# Side-chain requirements at an antibody interface with glutaredoxin 2

## The sequences and the site

The target was glutaredoxin 2 from Nitrosomonas, possibly a single domain of it: MNNRAELRKLIVYGREGCHLCEDMIASLGDLQKEFRFEFVVINIDKDENLTRLYNERVPVLFAVKEKKELCHYFLDLEAFNAYLA

The starting binder was an antibody Fv: VH: EVQLLESGGGLVQPGGSLRLSCAASGFTFSDYVMSWVRQAPGKGLEWVSSIMPRTGATYYADSVKGRFTISRDNSKNTLYLQMNSLRAEDTAVYYCARLGHGGSAGFGAFDVWGQGTTVTVSS VL: QAVLTQPASLSASPGASASLTCTLRSGLNVRYYIIYWYQQKPGSPPQYLLRYYSDFFKQQGSGVPSRFSGSKDASANAGILLISGLQSEDEADYYCMIERKTSWVFGGGTKLTVL

Predicted starting complex, target first:
């Protein structure tokens, strides 16, 4: 039985003026039409620890409960689908 | 308006080196992933290398790792490919390609291509 | 084993339809990939046509006629490019592409002949 009732939560670590970030955010919005999840966008430039971790990696898609990166730069649909399965 | 123009191709012997250039215009070059894609005579397309915007992180096909180096100069709107230890199988037309912004549907395709520059590796 | 397999050639008549396949190797599932399609005419660089993941997640390239469309055949593990109402100008090489782990993989290409 696939339990899809639980709403999965994701973070996009990004920054202002980041075209790849805009593309990932837009893609996630479209994928919400097919998959049940929510996400928030966090601007890494508000936090020096986040900047240190992600300055060369934005955008990063991060699974909150699992505390792991799913992908960075481009949305990895294989990893995304495996996560939501 | 949006243009990519490759140069630097030529005839070289095995083991030799070449440096390709791609001049970009009509868009904010530093905001885009830039790539090299090649096509051997009578053959299909093969992705060679990509370089990320701003950070300059680089990625290579296994067939060229350790021999080719992609770089960019955002102040000159120019993409480069340094090719060392060239082999006959590197003979191809080399295209400069831009990974476009996909809008709301997501991932970009290679939406702008140059005309290509020909590299021939032959004794 | 090639990651993407396309038939080397295909022929069809003007006004008919052509269905070009792009088959993923065993171990990959077409359900989880965006399939990108490119057209290349002799002496020219490739041109982006469209991409397809699902009916809710797809894009037509700028200026690409609606007679070009994408789909998937899950039982064949394949992406499909459908070209309806074939015209002589559709005679070209067609490549599929996927993104895998920050690398880009092309199929071998299909030469479409319109006779």
């Amino acid at each position: 039985m696939n339990n899809r009732a639980e709403l999965r939560k994701l973070i996009v670590y990004g920054r202002e003026g980041c075209h790849l970030c805009e593309d990932m955010i837009a893609s996630l919005g479209d994928l919400q039409k097919e998959f049940r999840f929510e996400f928030v966008v966090i601007n890494i430039d508000k936090d020096e620890n986040l900047t240190r971790l992600y300055n060369e990696r934005v955008p990063v898609l991060f699974a909150v409960k699992e505390k792991k990166e799913l992908c960075h730069y481009f949305l990895d649909l294989e990893a995304f689908n495996a996560y939501l399965a | 308006e949006v243009q990519l123009l490759e140069s630097g191709g030529g005839l070289v012997q095995p083991g030799g080196s070449l440096r390709l250039s791609c001049a970009a215009s009509g868009f904010t070059f530093s905001d885009y992933v830039m790539s090299w894609v090649r096509q051997a005579p009578g053959k299909g397309l093969e992705w060679v290398s990509s370089i990320m915007p701003r950070t300059g992180a680089t990625y290579y096909a296994d067939s060229v790792k350790g021999r080719f180096t992609i770089s960019r100069d955002n102040s000159k709107n120019t993409l480069y490919l340094q090719m060392n230890s060239l082999r006959a199988e590197d003979t191809a037309v080399y295209y400069c390609a831009r990974l476009g912004h996909g809008g709301s549907a997501g991932f970009g395709a290679f939406d702008v291509w140059g005309q290509g520059t020909t590299v021939t590796v032959s004794s | 084993q090639a990651v993407l397999t396309q038939p080397a050639s295909l022929s069809a008549s003007p006004g008919a339809s052509a269905s070009l396949t792009c088959t993923l190797r065993s171990g990959l599932n077409v359900r989880y990939y965006i399939i990108y399609w490119y057209q290349q005419k002799p002496g020219s660089p490739p041109q982006y046509l469209l991409r397809y993941y699902s009916d809710f997640f797809k894009q037509q390239g700028s200026g690409v006629p609606s007679r070009f469309s994408g789909s998937k055949d899950a039982s064949a593990n394949a992406g499909i490019l459908l070209i309806s109402g074939l015209q002589s100008e559709d005679e070209a090489d067609y490549y599929c592409m996927i993104e895998r782990k920050t690398s880009w993989v092309f199929g071998g290409g299909t030469k479409l002949t319109v006779l």

Residues were numbered sequentially along each chain, not by an antibody convention. All structures and binding verdicts were predictions from a modelled interface, not measurements.

The site combined helices and loops. The heavy chain covered target His19, Leu20, Tyr73 and Phe74, and its CDR-H3 reached the helical residues Ser27 and Asp30. The light chain met target Glu34, Leu77, Glu78 and Asn81, and also touched Phe74. Each trial made one or more substitutions in the template, meaning the best design so far, and was compared with it.

## Contacts around Phe74 and the neighbouring helices

Trial 1 made heavy-chain p.Met52Phe in CDR-H2, where the methionine lay against target Tyr73 and Phe74. Predicted affinity for the variant fell sharply. No reliable structure emerged, but a rigid ring plausibly could not follow the aromatic surface as a flexible methionine did.

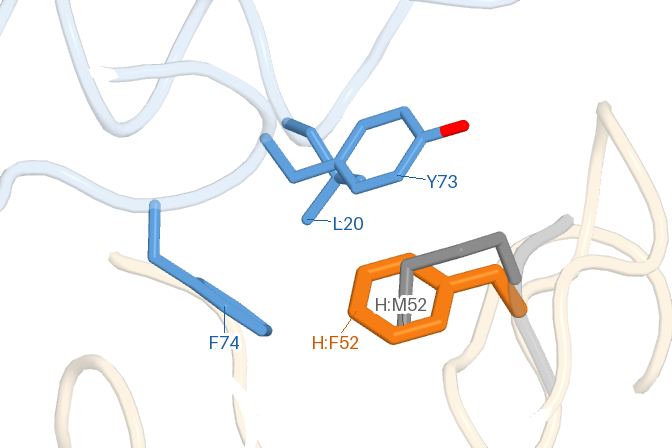
Heavy-chain p.Met52Phe beside target Leu20, Tyr73 and Phe74, with the old side chain gray, the new one orange and target residues blue. Dashes in these pictures mark polar contacts in a single prediction; only those that persist from model to model count as bonds in the text.

Trial 2 introduced light-chain p.Tyr33Asn in CDR-L1, replacing a tyrosine hydrogen-bonded to target Glu78. The computed binding call was a large loss. The new contacts could not be established. Asparagine can also form hydrogen bonds, so the missing reach and bulk of the ring seemed the likelier cause.

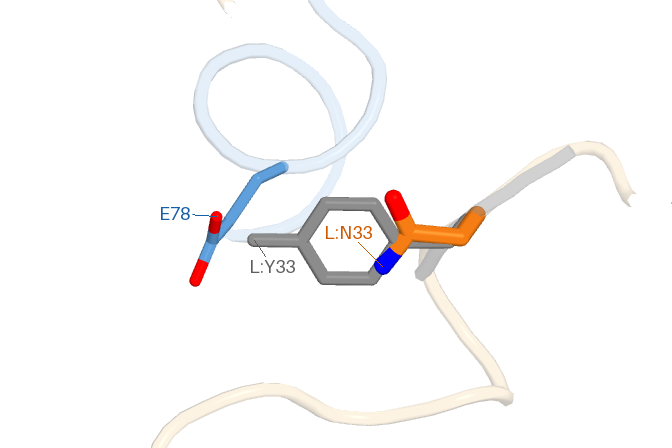
Light-chain p.Tyr33Asn beside target Glu78.

Trial 3 changed the adjacent residue with light-chain p.Tyr32Trp, where the tyrosine rested against target Asn81. Modelling suggested much poorer binding. The variant could not be placed with confidence; the larger indole may have fitted badly against this helix.

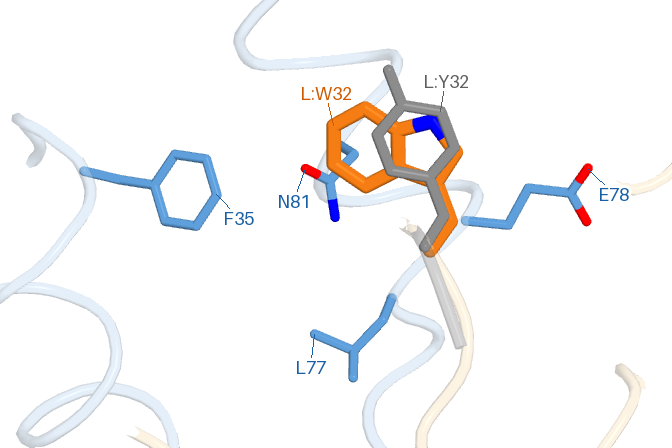
Light-chain p.Tyr32Trp, overlaid on the template's pose, with target Phe35, Leu77, Glu78 and Asn81.

Trial 4 made heavy-chain p.Ala105Val in CDR-H3, whose backbone was hydrogen-bonded here to target Asp30. The predicted verdict was strongly unfavorable. Although the geometry remained uncertain, a β-branched valine restricts the backbone and may have disturbed the loop shape behind that bond.

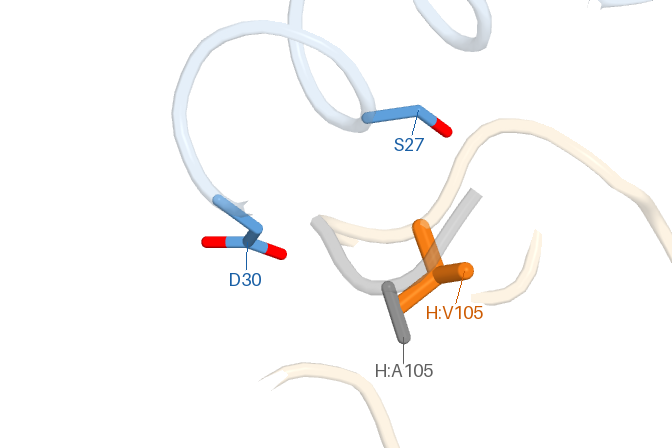
Heavy-chain p.Ala105Val near target Ser27 and Asp30.

Trial 5 tested heavy-chain p.Val33Phe in CDR-H1, where the valine nestled against target Leu20 and Phe74. When it was introduced into the template, predicted binding was greatly weakened. No dependable arrangement was found. Both side chains are hydrophobic, which pointed to a lack of room for the ring.

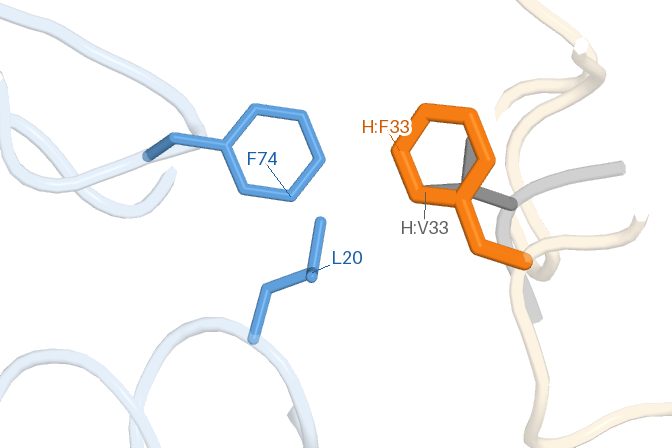
Heavy-chain p.Val33Phe with target Leu20 and Phe74.

## CDR-H3 and CDR-L2 along the helical face

Trial 6 made heavy-chain p.His101Gly in CDR-H3, removing a histidine that lay against target His19 and was hydrogen-bonded to it. Predicted affinity went down. The resulting contacts were unclear, but glycine presumably could replace neither the packing nor the polar groups of the imidazole.

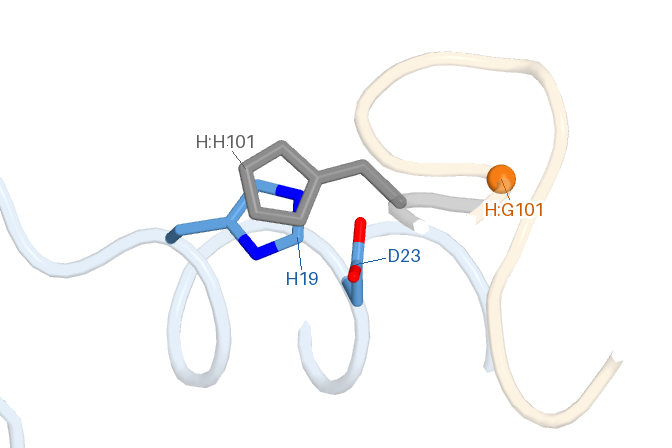
Heavy-chain p.His101Gly near target His19 and Asp23.

Trial 7 combined heavy-chain p.Val33Phe with heavy-chain p.Gly103Ser. The valine contacted target Leu20 and Phe74, while the CDR-H3 glycine only grazed Asp23 and Ala26. The computed call for the pair was a large loss, and no trustworthy structure resulted. The phenylalanine had been very costly alone and could account for this, leaving the serine's own effect unknown.

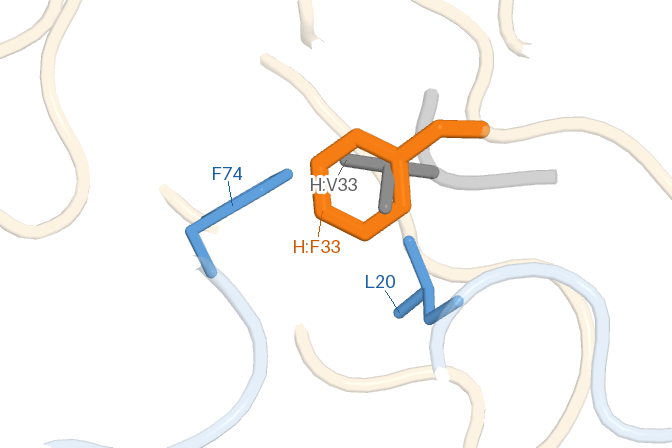
Heavy-chain p.Val33Phe in trial 7, with target Leu20 and Phe74.

Trial 8 introduced light-chain p.Ser54Thr in CDR-L2, where the serine was hydrogen-bonded to target Glu34. The calculation suggested poorer binding, without settling where the threonine lay. Because the hydroxyl was retained, the added methyl group may have crowded the site or turned the hydroxyl away from the carboxylate.

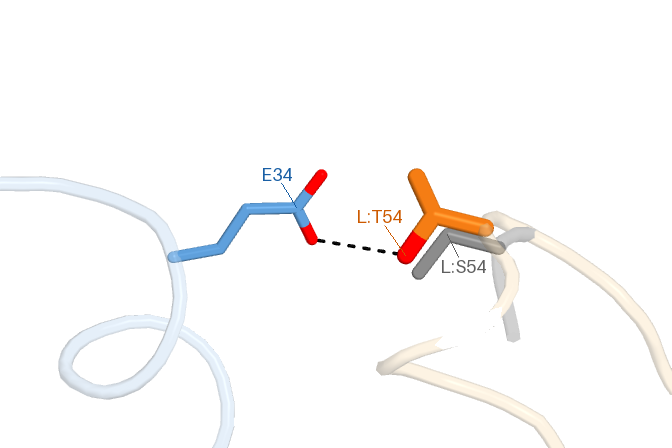
Light-chain p.Ser54Thr beside target Glu34.

Trial 9 made light-chain p.Tyr53Met in the same loop. The tyrosine leaned on target Leu77 and formed a hydrogen bond with Asn81. The modelled verdict was strongly unfavorable. Methionine could not be positioned reliably; it probably failed to replace a flat ring and hydroxyl suited to adjoining nonpolar and polar residues.

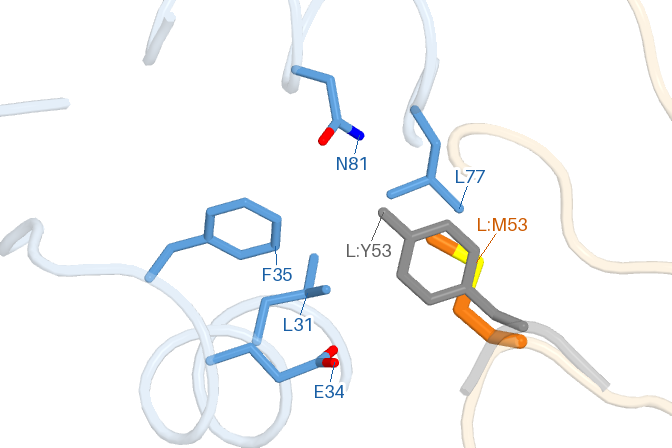
Light-chain p.Tyr53Met, overlaid on the template's pose, with target Leu31, Glu34, Phe35, Leu77 and Asn81.

Trial 10 returned to the histidine facing target His19, with heavy-chain p.His101Asn. With this substitution in the template, predicted binding was greatly weakened, and the complex was poorly defined. Together with the glycine result, this suggested that the imidazole's shape mattered beyond polarity alone. The contacts did not explain why asparagine fared worse than glycine.

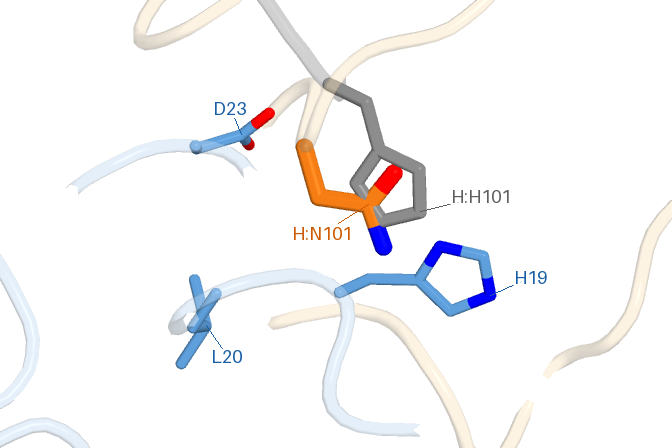
Heavy-chain p.His101Asn, overlaid on the template's pose, with target His19, Leu20 and Asp23.

Trial 11 tested heavy-chain p.Ser104Tyr in CDR-H3, where the serine made only glancing contact with target Ala26, Ser27 and Asp30. Predicted affinity dropped steeply. No new contacts could be assigned, but the loop may have run too close to the helix to admit a tyrosine.

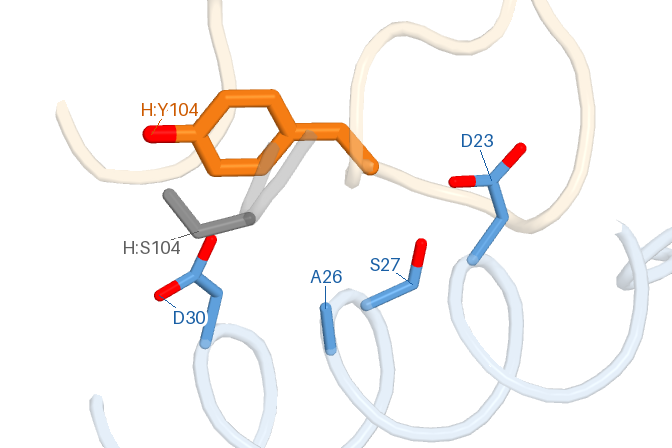
Heavy-chain p.Ser104Tyr, overlaid on the template's pose, with target Asp23, Ala26, Ser27 and Asp30.

## The light chain at Phe74 and Glu78

Trial 12 made light-chain p.Trp104Val in CDR-L3, where the tryptophan pressed against target Phe74. The computed binding call was a loss, so the starting design remained the template. The valine's placement was uncertain, though it was probably too short to replace the broad aromatic contact.

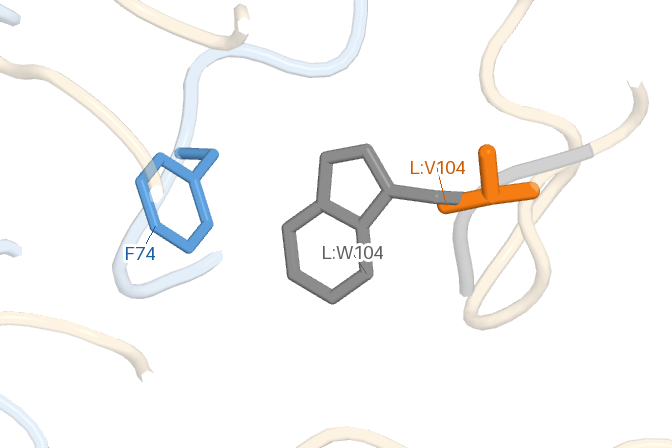
Light-chain p.Trp104Val beside target Phe74.

Trial 13 introduced light-chain p.Tyr33Phe, removing the hydroxyl from the tyrosine hydrogen-bonded to target Glu78. Modelling suggested better binding, and the variant became the template. The phenylalanine lay against Glu78, which gained a salt bridge with light-chain Arg100. Losing the hydroxyl may have freed the carboxylate for a charged partner, while the ring preserved packing that asparagine could not offer.

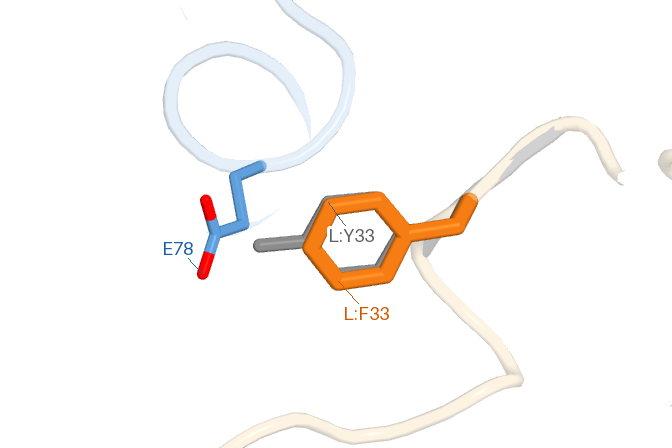
Light-chain p.Tyr33Phe beside target Glu78.

Trial 14 replaced that ring against target Glu78 through light-chain p.Phe33Met. The predicted verdict was unfavorable, and phenylalanine was kept. No secure structure was obtained, but the series suggested that this position needed a flat, rigid ring more than hydrophobicity alone.

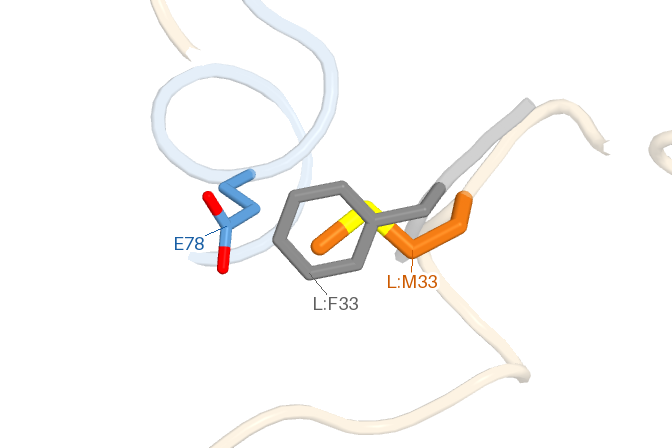
Light-chain p.Phe33Met beside target Glu78.

Trial 15 made light-chain p.Glu99Gln in CDR-L3, where the glutamate scarcely reached target Phe74. When it entered the template, predicted binding was greatly improved, and the substitution was carried forward. The glutamine settled against Phe74. Elsewhere, heavy-chain His101 gained contact with target Glu22, and light-chain Tyr53 with target Leu31. A neutral amide of nearly the same size was probably easier to bury beside an aromatic ring, and may also have eased repulsion from this acidic site.

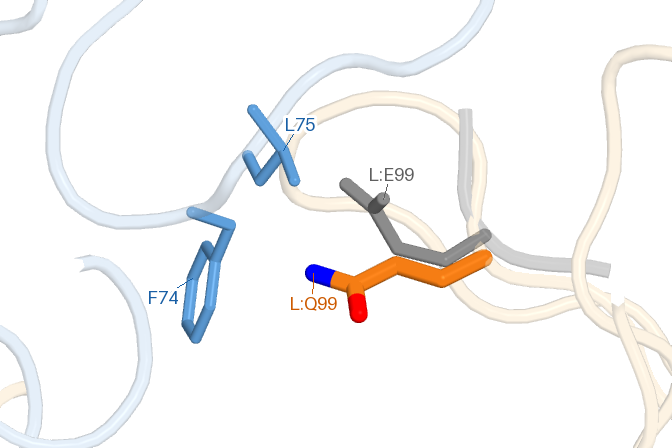
Light-chain p.Glu99Gln with target Phe74 and Leu75.

## CDR-H3 between Asp23 and Asp30

Trial 16 combined heavy-chain p.Gly103Lys with heavy-chain p.Phe107Ala. In the template, the glycine had no persistent target contact, and the phenylalanine lay against target Asp23. Predicted affinity for the variant went up, and both substitutions were retained. Lys103 formed a salt bridge with target Asp30, while Ala107 still touched Asp23. The charge pairing may have helped, as may the removal of a bulky ring beside a carboxylate, but neither substitution was tested alone.

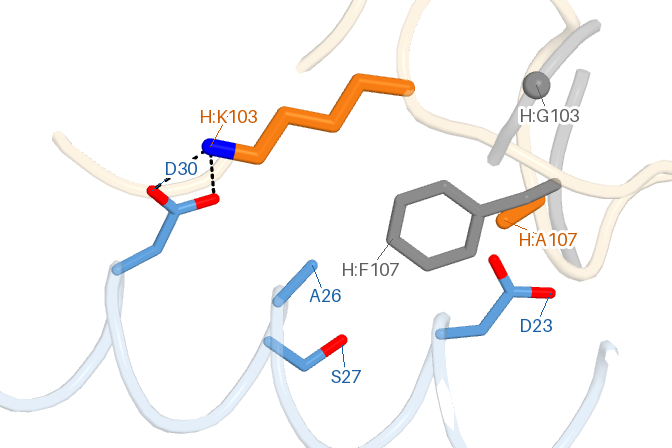
Heavy-chain p.Gly103Lys and p.Phe107Ala with target Asp23, Ala26, Ser27 and Asp30.

## The interface as a whole

The best design came from trial 16 and was predicted to bind far better than the starting Fv. It carried light-chain p.Tyr33Phe and p.Glu99Gln, with heavy-chain p.Gly103Lys and p.Phe107Ala.

Its sequence was: VH: EVQLLESGGGLVQPGGSLRLSCAASGFTFSDYVMSWVRQAPGKGLEWVSSIMPRTGATYYADSVKGRFTISRDNSKNTLYLQMNSLRAEDTAVYYCARLGHGKSAGAGAFDVWGQGTTVTVSS VL: QAVLTQPASLSASPGASASLTCTLRSGLNVRYFIIYWYQQKPGSPPQYLLRYYSDFFKQQGSGVPSRFSGSKDASANAGILLISGLQSEDEADYYCMIQRKTSWVFGGGTKLTVL

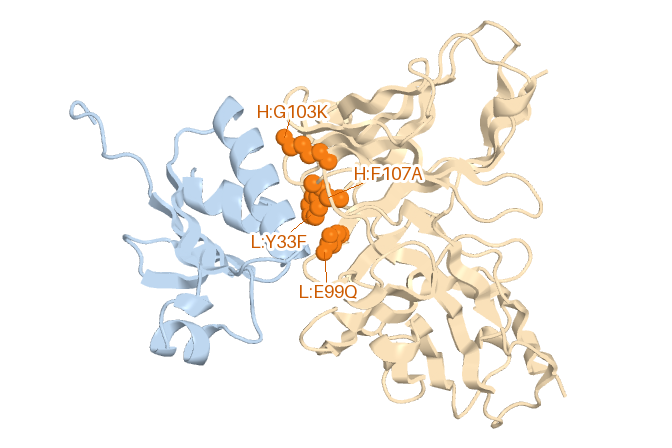
The whole final complex, with the target pale blue, the binder pale orange and side chains that differ from the start as orange spheres.

Around target Leu20, Tyr73 and Phe74, the predictions favored a closely fitted, uncharged surface: compact heavy-chain Val33, flexible heavy-chain Met52, aromatic light-chain Trp104 and neutral light-chain Gln99. Against target Leu77, Glu78 and Asn81, they favored the rings of light-chain Tyr32, Phe33 and Tyr53, with no hydroxyl at position 33.

Along the stretch from target His19 to Glu34, they favored well-placed polar groups. Heavy-chain His101 was ultimately hydrogen-bonded to target Glu22, Asp23 and the backbone of His19, and light-chain Ser54 to target Glu34. A positive heavy-chain Lys103 facing target Asp30 and a small heavy-chain Ala107 were supported only as a pair.

The predictions argued against bulkier replacements at heavy-chain positions 33, 52, 104 and 105 and light-chain positions 32 and 54. They also disfavored removing the rings at heavy-chain position 101 and light-chain positions 33, 53 and 104, or leaving a negative charge at light-chain position 99 beside target Phe74.